Student: The site has a single cysteine, set in a loop that leads into an arginine. What protein is this?

Tutor: A rhodanese domain-containing protein from Dikarya, possibly just one domain of it. Every structure and binding outcome we discuss is computed, not measured.

Student: The target sequence is MANVSDLKYITVATLREWLKKGKSASNDKFAIVDVRDSDYAGGHIKGCLHFPSGNFYNSLSELKDTLVQRNARDVVIHCAMSQSRAPKAALTFMKETAGLEHPFRVWVLKGGFTKWVMEYGEDSEVTEDYDRRFWDDDY

The starting binder, a 90-residue minibinder, is MRLEESVVEDIMSIFEDFAPGLADSPEALEFKRLLKEDPAAAIELFRRFSREAQRALLRALRLYSATRDDEQRRLAARIFEGLVRAYRAQ

Computed backbone of the complex, before any changes:
């Protein structure tokens, strides 16, 4: 049974390397799953799949089918900070895909989109729809 | 008019992501209720939050309301502005 201690993390630097090479560290295809809800704005990682956390369990069949169709072996899940929604989504995904003939390696993106956008938001090769207005803290 | 329940749930879920564990505190649960029912009271309660919790709430509301492209987001933006004023007054 999957537990919080089973969660594995990937850094934004490593994921950027995967995006630039087009494959994971295992030389496999990968997918990025953004589980942000109403805060899915101000940009997103290039090529990510958007599966909001508020309906994540009900959308698992669709997500699984998409990942299988893409032959994705590595699945990187993130939210804004990857401290609550993404860990929960990752655990749900691991539990609901355990024992399938299409095995997945599940990763949580450390620091979430907030860390990503601070490092790579202005790099259009890896970030889409960047909007600086969402990320200025002027209070 | 009021924020919809689903909007309040979204905002608090975002807040939890920025400040894990704080969203379940008695103060945060009361803030969640007031955010829907009495935003002026929510702003007053916010003044009693730690600076960490205040910053996390500001981030959550900013991310939700920044586009201002519908009635709920514009209402949230007005509440956000109230929270910013409360934050700056401290």
């Amino acid at each position: 049974m999957a537990n919080v201690s089973d969660l594995k993390y990937i850094t934004v630097a490593t994921l950027r390397e995967w995006l630039k090479k087009g494959k994971s560290a295992s030389n496999d295809k990968f997918a990025i799953v953004d589980v942000r809800d109403s805060d899915y704005a101000g940009g997103h990682i290039k090529g990510c799949l958007h599966f909001p956390s508020g309906n994540f369990y009900n959308s698992l069949s669709e997500l699984k089918d998409t990942l299988v169709q893409r032959n994705a072996r590595d699945v990187v899940i993130h939210c804004a900070m990857s401290q609550s929604r993404a860990p929960k989504a990752a655990l749900t995904f691991m539990k609901e895909t355990a024992g399938l003939e299409h095995p997945f390696r599940v990763w949580v993106l450390k620091g979430g989109f907030t860390k990503w956008v601070m490092e790579y938001g202005e790099d259009s090769e890896v970030t889409e729809d960047y909007d600086r207005r969402f990320w200025d803290d002027d209070y | 008019m009021r924020l919809e329940e689903s909007v309040v749930e979204d905002i608090m879920s975002i807040f939890e992501d920025f400040a894990p564990g704080l969203a379940d505190s008695p103060e945060a649960l009361e803030f969640k209720r007031l955010l829907k029912e009495d935003p002026a009271a929510a702003i007053e309660l916010f003044r009693r939050f730690s600076r960490e919790a205040q910053r996390a709430l500001l981030r959550a509301l900013r991310l939700y309301s920044a586009t201002r492209d519908d009635e709920q987001r514009r209402l949230a933006a007005r509440i956000f502005e109230g929270l910013v004023r409360a934050y700056r007054a401290q």

How do they meet?

Tutor: Binder helix 1 lies against the target's Cys79 loop and around Ser38 and Asp39. Helices 4 and 5 reach the target's tail, Arg133 to Tyr139. Swaps are always in the binder, and each candidate is compared with the best design so far, the template.

Student: Take Ile14→Leu, Glu16→Asn and Tyr87→Phe. Ile14 rests on target Asp39, Glu16 grazes target Ser84, and Tyr87 lies against target Tyr139. Improvement or regression?

Tutor: A large predicted regression. No reliable bound arrangement emerges, so there are no new contacts to read, and the three swaps can't be separated.

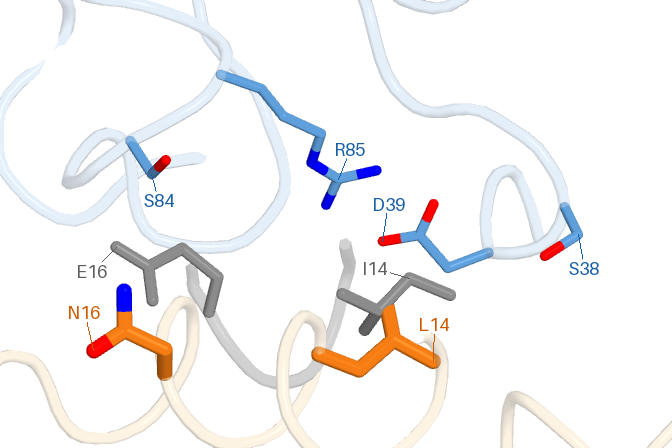
Ile14→Leu and Glu16→Asn near Ser38, Asp39, Ser84 and Arg85, with old side chains gray, new ones orange and target residues blue. The close-ups each come from a single predicted structure, whose polar contacts are dashed; some don't hold up in repeat predictions, and the text doesn't count them.

Student: Glu16→Asn returns with Phe18→Gln and Arg59→Leu. Phe18 sits on target Ala80 and Met81, and Arg59 forms a salt bridge with target Asp137. Does this candidate outperform the template?

Tutor: No, it is predicted to fall far short, with its placement uncertain. Losing a hydrophobic contact and a charge pair could both hurt.

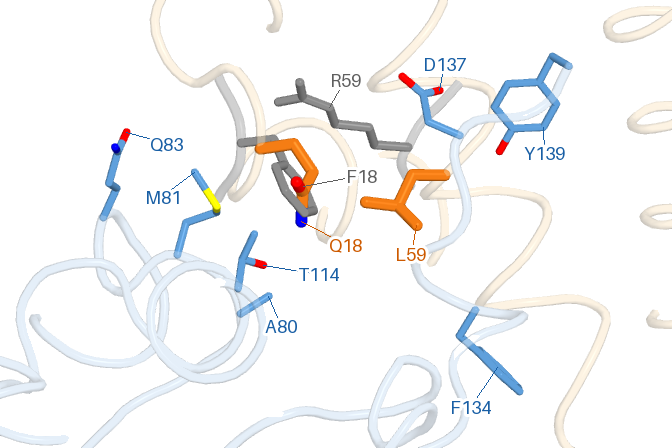
Phe18→Gln and Arg59→Leu with target Ala80, Met81 and Asp137.

Student: Binder Asp17 hydrogen-bonds to the backbone of target Ala80, Met81, Gln83 and Ser84, and pairs with Arg85. How does Asp17→Met alter recognition?

Tutor: Predicted recognition worsens sharply, and no convincing pose remains. Such loops cradle anions with their backbone NH groups, here helped by an arginine. Methionine is uncharged and a poor hydrogen-bond acceptor, so it probably can't satisfy the cradle.

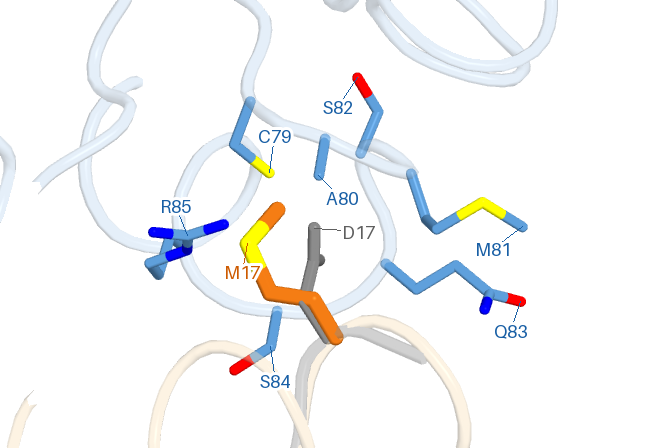
Asp17→Met laid onto the earlier pose, beside target Cys79 through Arg85.

Student: Next, Phe18→Tyr and Arg62→Lys. Phe18 covers target Ala80 and Met81, while Arg62 bonds to the backbone of target Arg133 and Asp136. A step forward or back?

Tutor: Neither; it is modelled on par, so the template stays. Tyr18 keeps its packing and adds a hydrogen bond to target Thr114. Lys62 keeps both backbone bonds and leans on target Phe134. Both swaps preserve the basic chemistry, and small gains and losses elsewhere may cancel.

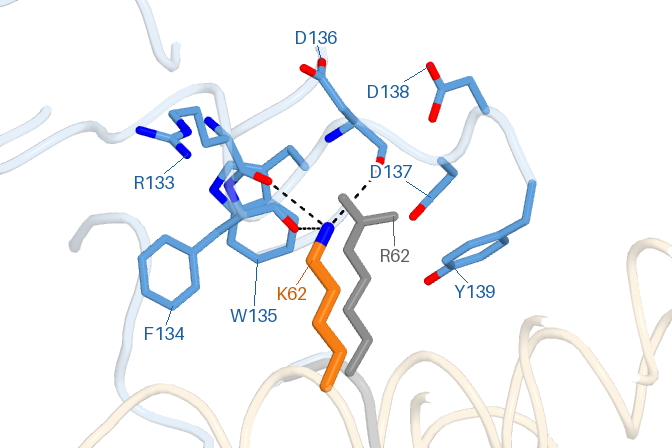
Arg62→Lys beside target Arg133, Phe134 and Asp136.

Student: Now Ser13→Gly, Phe18→Tyr and Leu63→Phe. Ser13 skims target Arg85, Phe18 is as before, and Leu63 touches target Asp39 and Trp135. Is it correct that this beats the template?

Tutor: Correct, by a wide predicted margin, and it becomes the template. Gly13 and Tyr18 touch what their predecessors did, but Phe63 adds target Ala41 and Phe134. A broader ring plausibly fills this partly aromatic patch better, though no candidate isolates that swap.

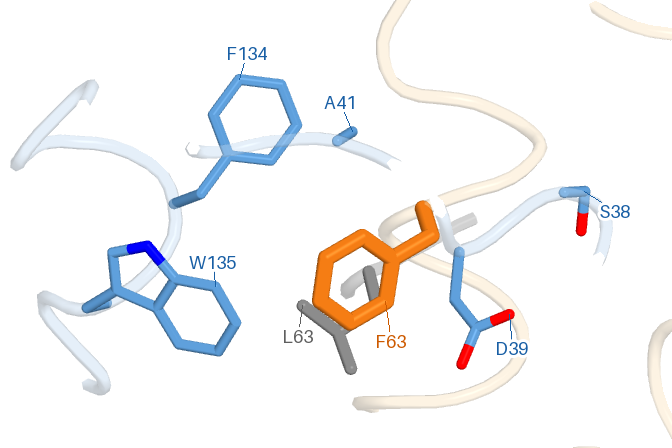
Leu63→Phe among target Asp39, Ala41, Phe134 and Trp135.

Student: Here Glu16 meets target Ser84 and Lys88, Asp17 occupies the cysteine loop, and Tyr18 covers target Ala80 and Met81. What do Glu16→Ser, Asp17→Leu and Tyr18→Thr do to recognition?

Tutor: It is computed to deteriorate badly, leaving no trustworthy pose. Leucine, like methionine, lacks the carboxylate, which could be explanation enough, although the other swaps may contribute.

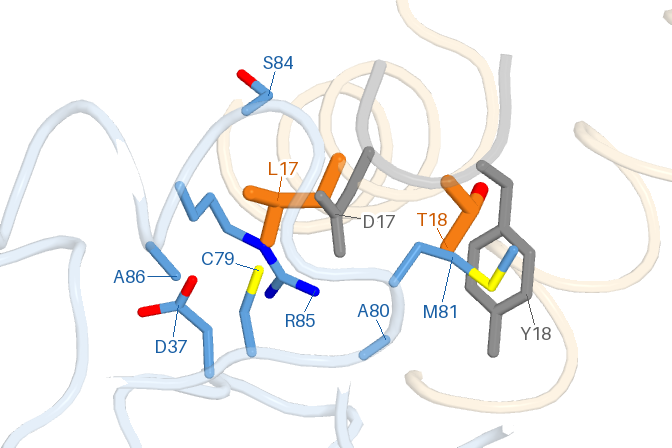
Asp17→Leu and Tyr18→Thr laid onto the earlier pose, near target Cys79, Ala80, Met81 and Arg85.

Student: Phe15→Ala changes a helix 1 residue with no steady target contact. Improvement or regression?

Tutor: A predicted improvement, and it is carried forward. Ala15 makes no steady contact either, and binder Glu16 stops packing on target Ser84. The contacts don't explain the gain; perhaps the helix settles differently against the rest of the binder.

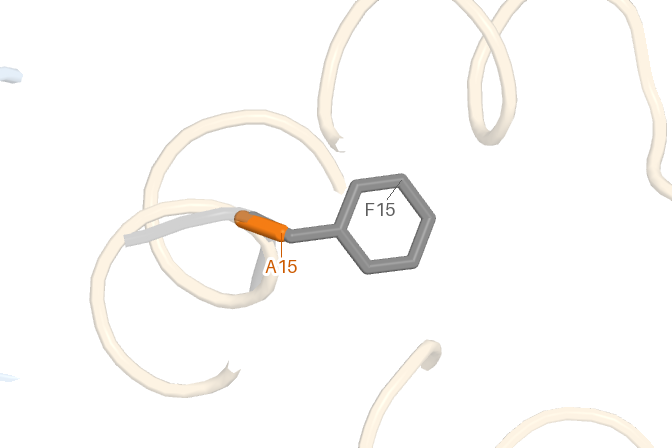
Phe15→Ala, with no target residue close enough to draw.

Student: Consider Asp17→Trp, Tyr18→Leu and Arg59→Leu. The first two positions hold the cysteine loop, while Arg59 now only brushes target Tyr139. Does this outperform the template?

Tutor: No, it is expected to do much worse, and its docking is unresolved. Tryptophan is uncharged and probably too bulky for the cradle, though the leucines may share the blame.

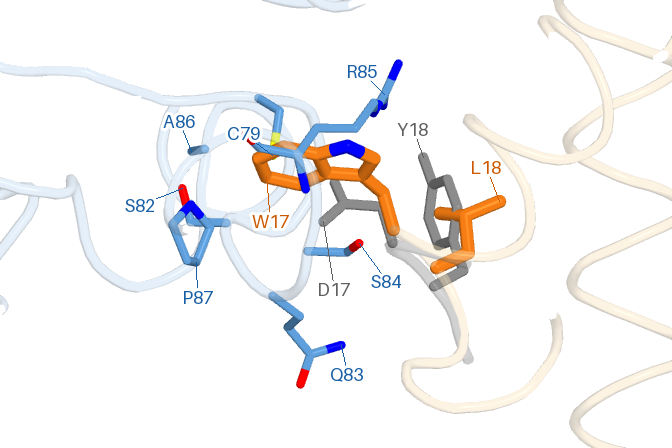
Asp17→Trp and Tyr18→Leu laid onto the earlier pose, by target Cys79 and Ser82 through Arg85.

Student: Ile14 now lies against target Asp39 and Arg85, Asp17 is in the cradle, and Tyr87 started out against target Tyr139. How do Ile14→Phe, Asp17→Arg and Tyr87→Asp affect recognition?

Tutor: It drops steeply in the prediction, with no dependable pose. Arg17 would bring positive charge to backbone NH groups and target Arg85, a likely mismatch whatever the other swaps do.

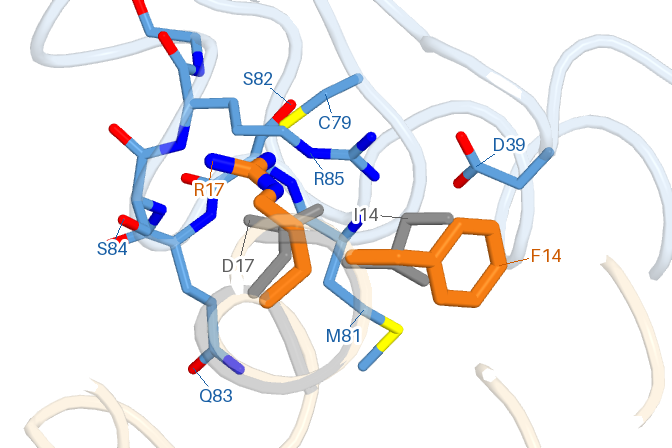
Asp17→Arg and Ile14→Phe laid onto the earlier pose, near target Asp39, Cys79 and Arg85.

Student: Then Asp10→Asn and Arg59→Met. Asp10 bonds to the side chain and backbone of target Ser38, close to the like-charged Asp37. Arg59 brushes target Tyr139. Gain or loss?

Tutor: A large computed loss. Met59 packs against Tyr139 and the charge repulsion disappears, but Asn10 keeps only its bond to the Ser38 side chain. The fuller grip on Ser38 may outweigh the repulsion, though either swap could be responsible.

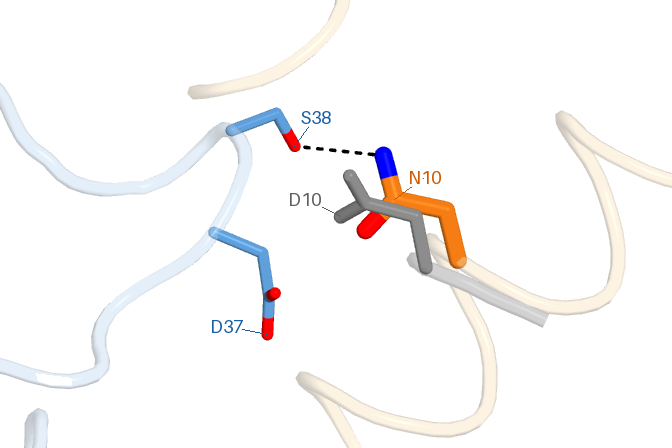
Asp10→Asn beside target Asp37 and Ser38.

Student: What about Ile14→Tyr with Arg62→His? Ile14 touches target Asp39 and Arg85; Arg62 bonds to target Arg133's backbone and pairs with Asp137. Does this surpass the template?

Tutor: No, it is predicted to trail far behind. Tyr14 gains hydrogen bonds to target Ser38 and Asp39 but leaves Arg85, and binder Asp10 loses its bond to the Ser38 backbone. His62 keeps the Arr133 bond without the salt bridge. The new bonds may come at the expense of more useful ones.

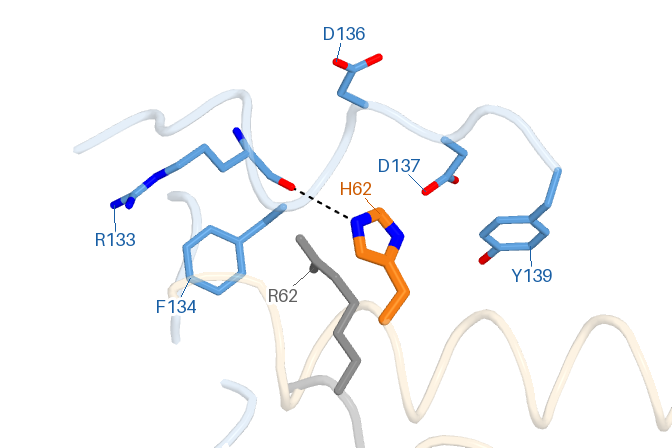
Arg62→His with target Arg133, Asp137 and Tyr139.

Student: Asp17→Asn and Tyr18→Phe alter the residue in the cradle and its neighbour on target Ala80 and Met81. How does recognition respond?

Tutor: Modelled recognition is far poorer, and no pose is convincing. Phe18 was compatible with the starting pose, so suspicion falls on Asn17. It has nearly aspartate's shape, which suggests that the charge and both accepting oxygens matter.

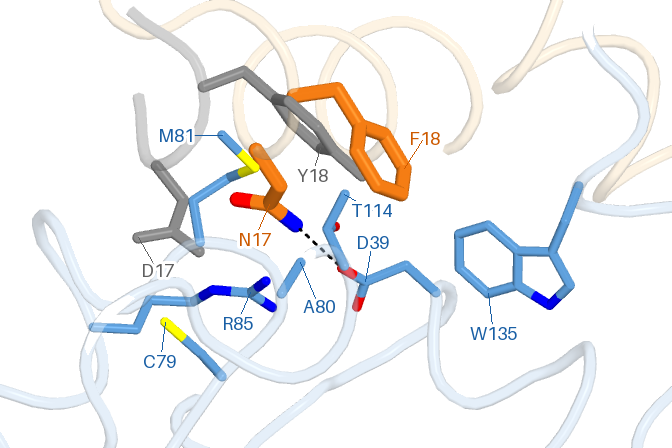
Asp17→Asn and Tyr18→Phe near target Cys79, Ala80, Met81 and Arg85.

Student: Now Glu16→Ala and Asp70→Gly. Glu16 grazes target Ser84, and Asp70, in a binder loop, has no steady target contact. Improvement or regression?

Tutor: An improvement in predicted binding, and both swaps join the template. Ala16 still grazes Ser84, Gly70 stays clear, and binder Arg68 now rests on target Ser38. Alanine suits helices and glycine may let the loop adjust, but neither can be credited alone.

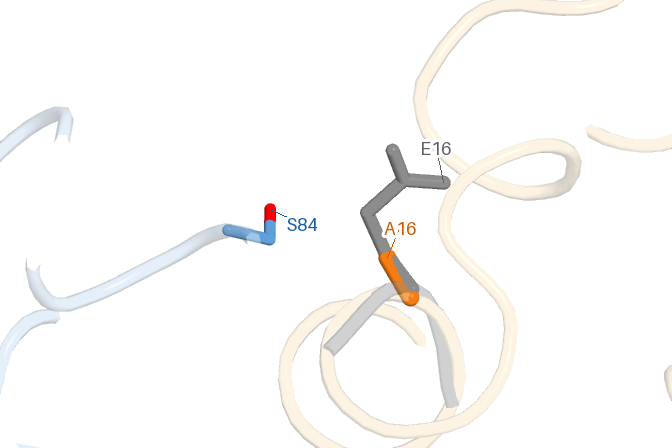
Glu16→Ala beside target Ser84.

Student: Take Ile14→Tyr by itself, replacing the side chain against target Asp39 and Arg85. Does it outperform the template?

Tutor: No, it is computed to be far weaker, this time without a reliable pose. So tyrosine is harmful even without His62. Candidates with leucine or phenylalanine here also fared poorly, alongside other swaps, hinting that the space suits isoleucine's compact, branched shape.

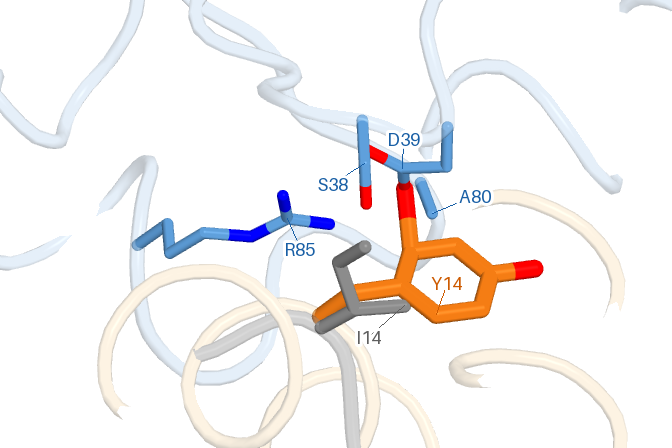
Ile14→Tyr among target Ser38, Asp39, Ala80 and Arg85.

Student: Asp10 hydrogen-bonds to target Ser38, and Arg68 rests on that same serine. How do Asp10→Thr and Arg68→Gln change recognition?

Tutor: Predicted recognition declines heavily. Gln68 still touches Ser38, but Thr10 gives up those hydrogen bonds and simply lies against target Asp37. As with asparagine, a weaker hold on Ser38 is a plausible cause, though again the swap isn't isolated.

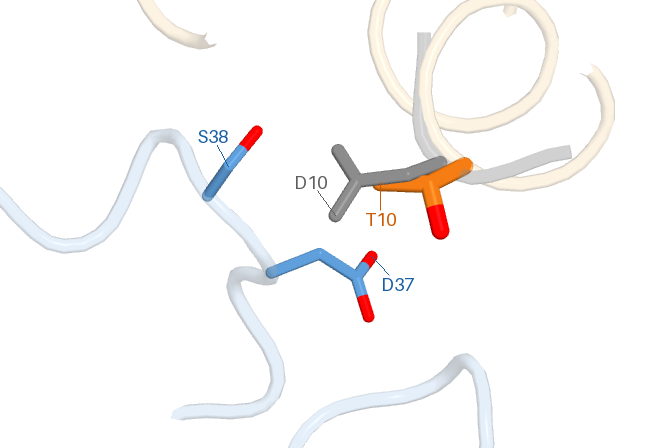
Asp10→Thr with target Asp37 and Ser38.

Student: Next, Gly13→Glu and Ala16→Lys. Gly13's backbone now hydrogen-bonds to target Arg85, and Ala16 skims target Ser84. Better or worse?

Tutor: Much worse, by prediction. Glu13 forms a salt bridge with target Lys88 but loses the Arg85 bond, and Lys16 finds no steady partner. Longer side chains may keep the helix from approaching closely, or Lys16 may be unwelcome near the target's positive charges.

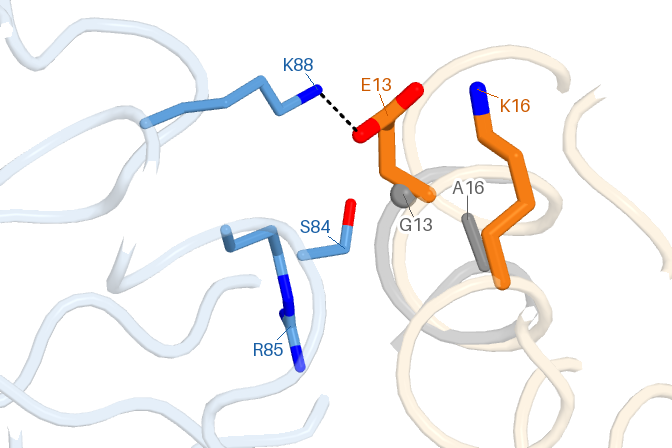
Gly13→Glu and Ala16→Lys near target Ser84, Arg85 and Lys88.

Student: Consider Ile14→Leu, Asp17→Asn and Tyr18→Phe, at positions spanning target Asp39, the cysteine loop and Arg85. Is it correct that this beats the template?

Tutor: Incorrect; it is expected to underperform greatly, with no settled placement. That fits every other replacement of Asp17, and so says little about Leu14 itself.

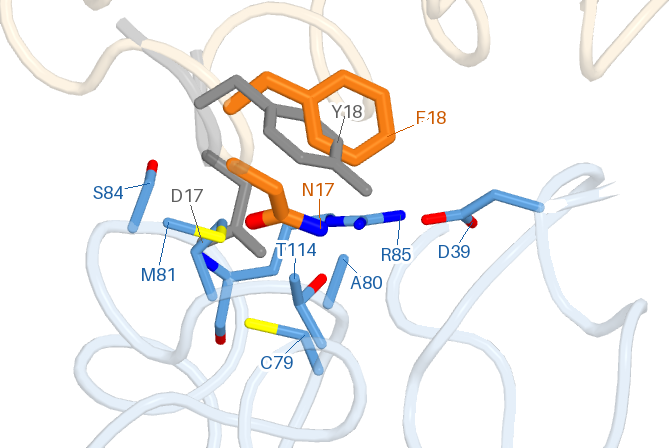
Asp17→Asn and Tyr18→Phe laid onto the earlier pose, near target Cys79, Ala80, Met81 and Arg85.

Student: Binder Tyr64 lies against target Ser38. How does Tyr64→Phe alter recognition?

Tutor: Predicted recognition worsens, though less drastically. Phe64 hardly reaches Ser38, and binder Arg68 loses its contact there, while Asp17 gains a bond to target Ser82's backbone. The hydroxyl seems to help keep the binder snug around Ser38.

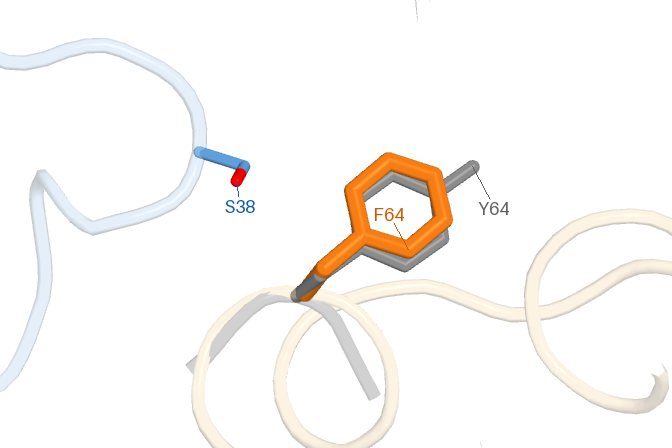
Tyr64→Phe beside target Ser38.

Student: Which design is best overall?

Tutor: The template carrying Ser13→Gly, Phe15→Ala, Glu16→Ala, Phe18→Tyr, Leu63→Phe and Asp70→Gly. It is predicted to bind far better than the start, with a confidently modelled interface.

Its sequence is MRLEESVVEDIMGIAADYAPGLADSPEALEFKRLLKEDPAAAIELFRRFSREAQRALLRALRFYSATRDGEQRRLAARIFEGLVRAYRAQ

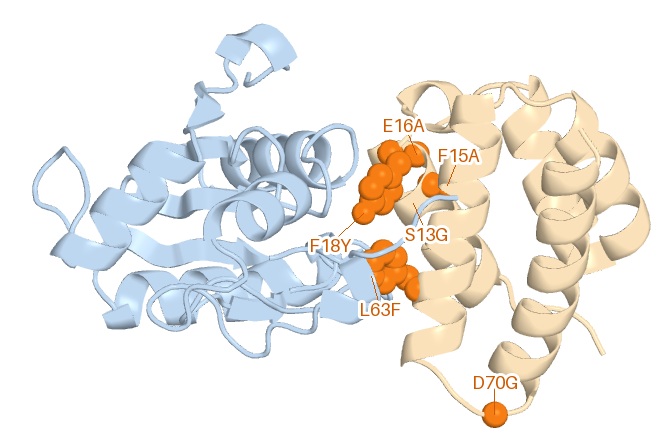
The final complex, with the target pale blue, the binder pale orange and side chains that differ from the start as orange spheres.

Student: So what does this target want from a binder?

Tutor: The predictions favor, above all, an aspartate at binder position 17, seated in the cysteine loop and paired with target Arg85. Around it they favor isoleucine at 14, an aromatic ring at 18 over target Ala80 and Met81, and small residues at 13, 15 and 16, although only 15 was changed alone.

Target Ser38 appears best held by binder Asp10 and Tyr64. Toward the tail, the favored design sets Phe63 against target Phe134 and Trp135, and a long, positive side chain at 62 by target Arg133 and Asp137. Binder Arg55, Leu58 and Phe80 pack against target Tyr139.

The predictions argue against neutral or positive residues at 17, large rings at 14, removing the hydroxyl at 64, and adding hydrogen bonds or salt bridges that displace the existing hold on Ser38 and Arg85.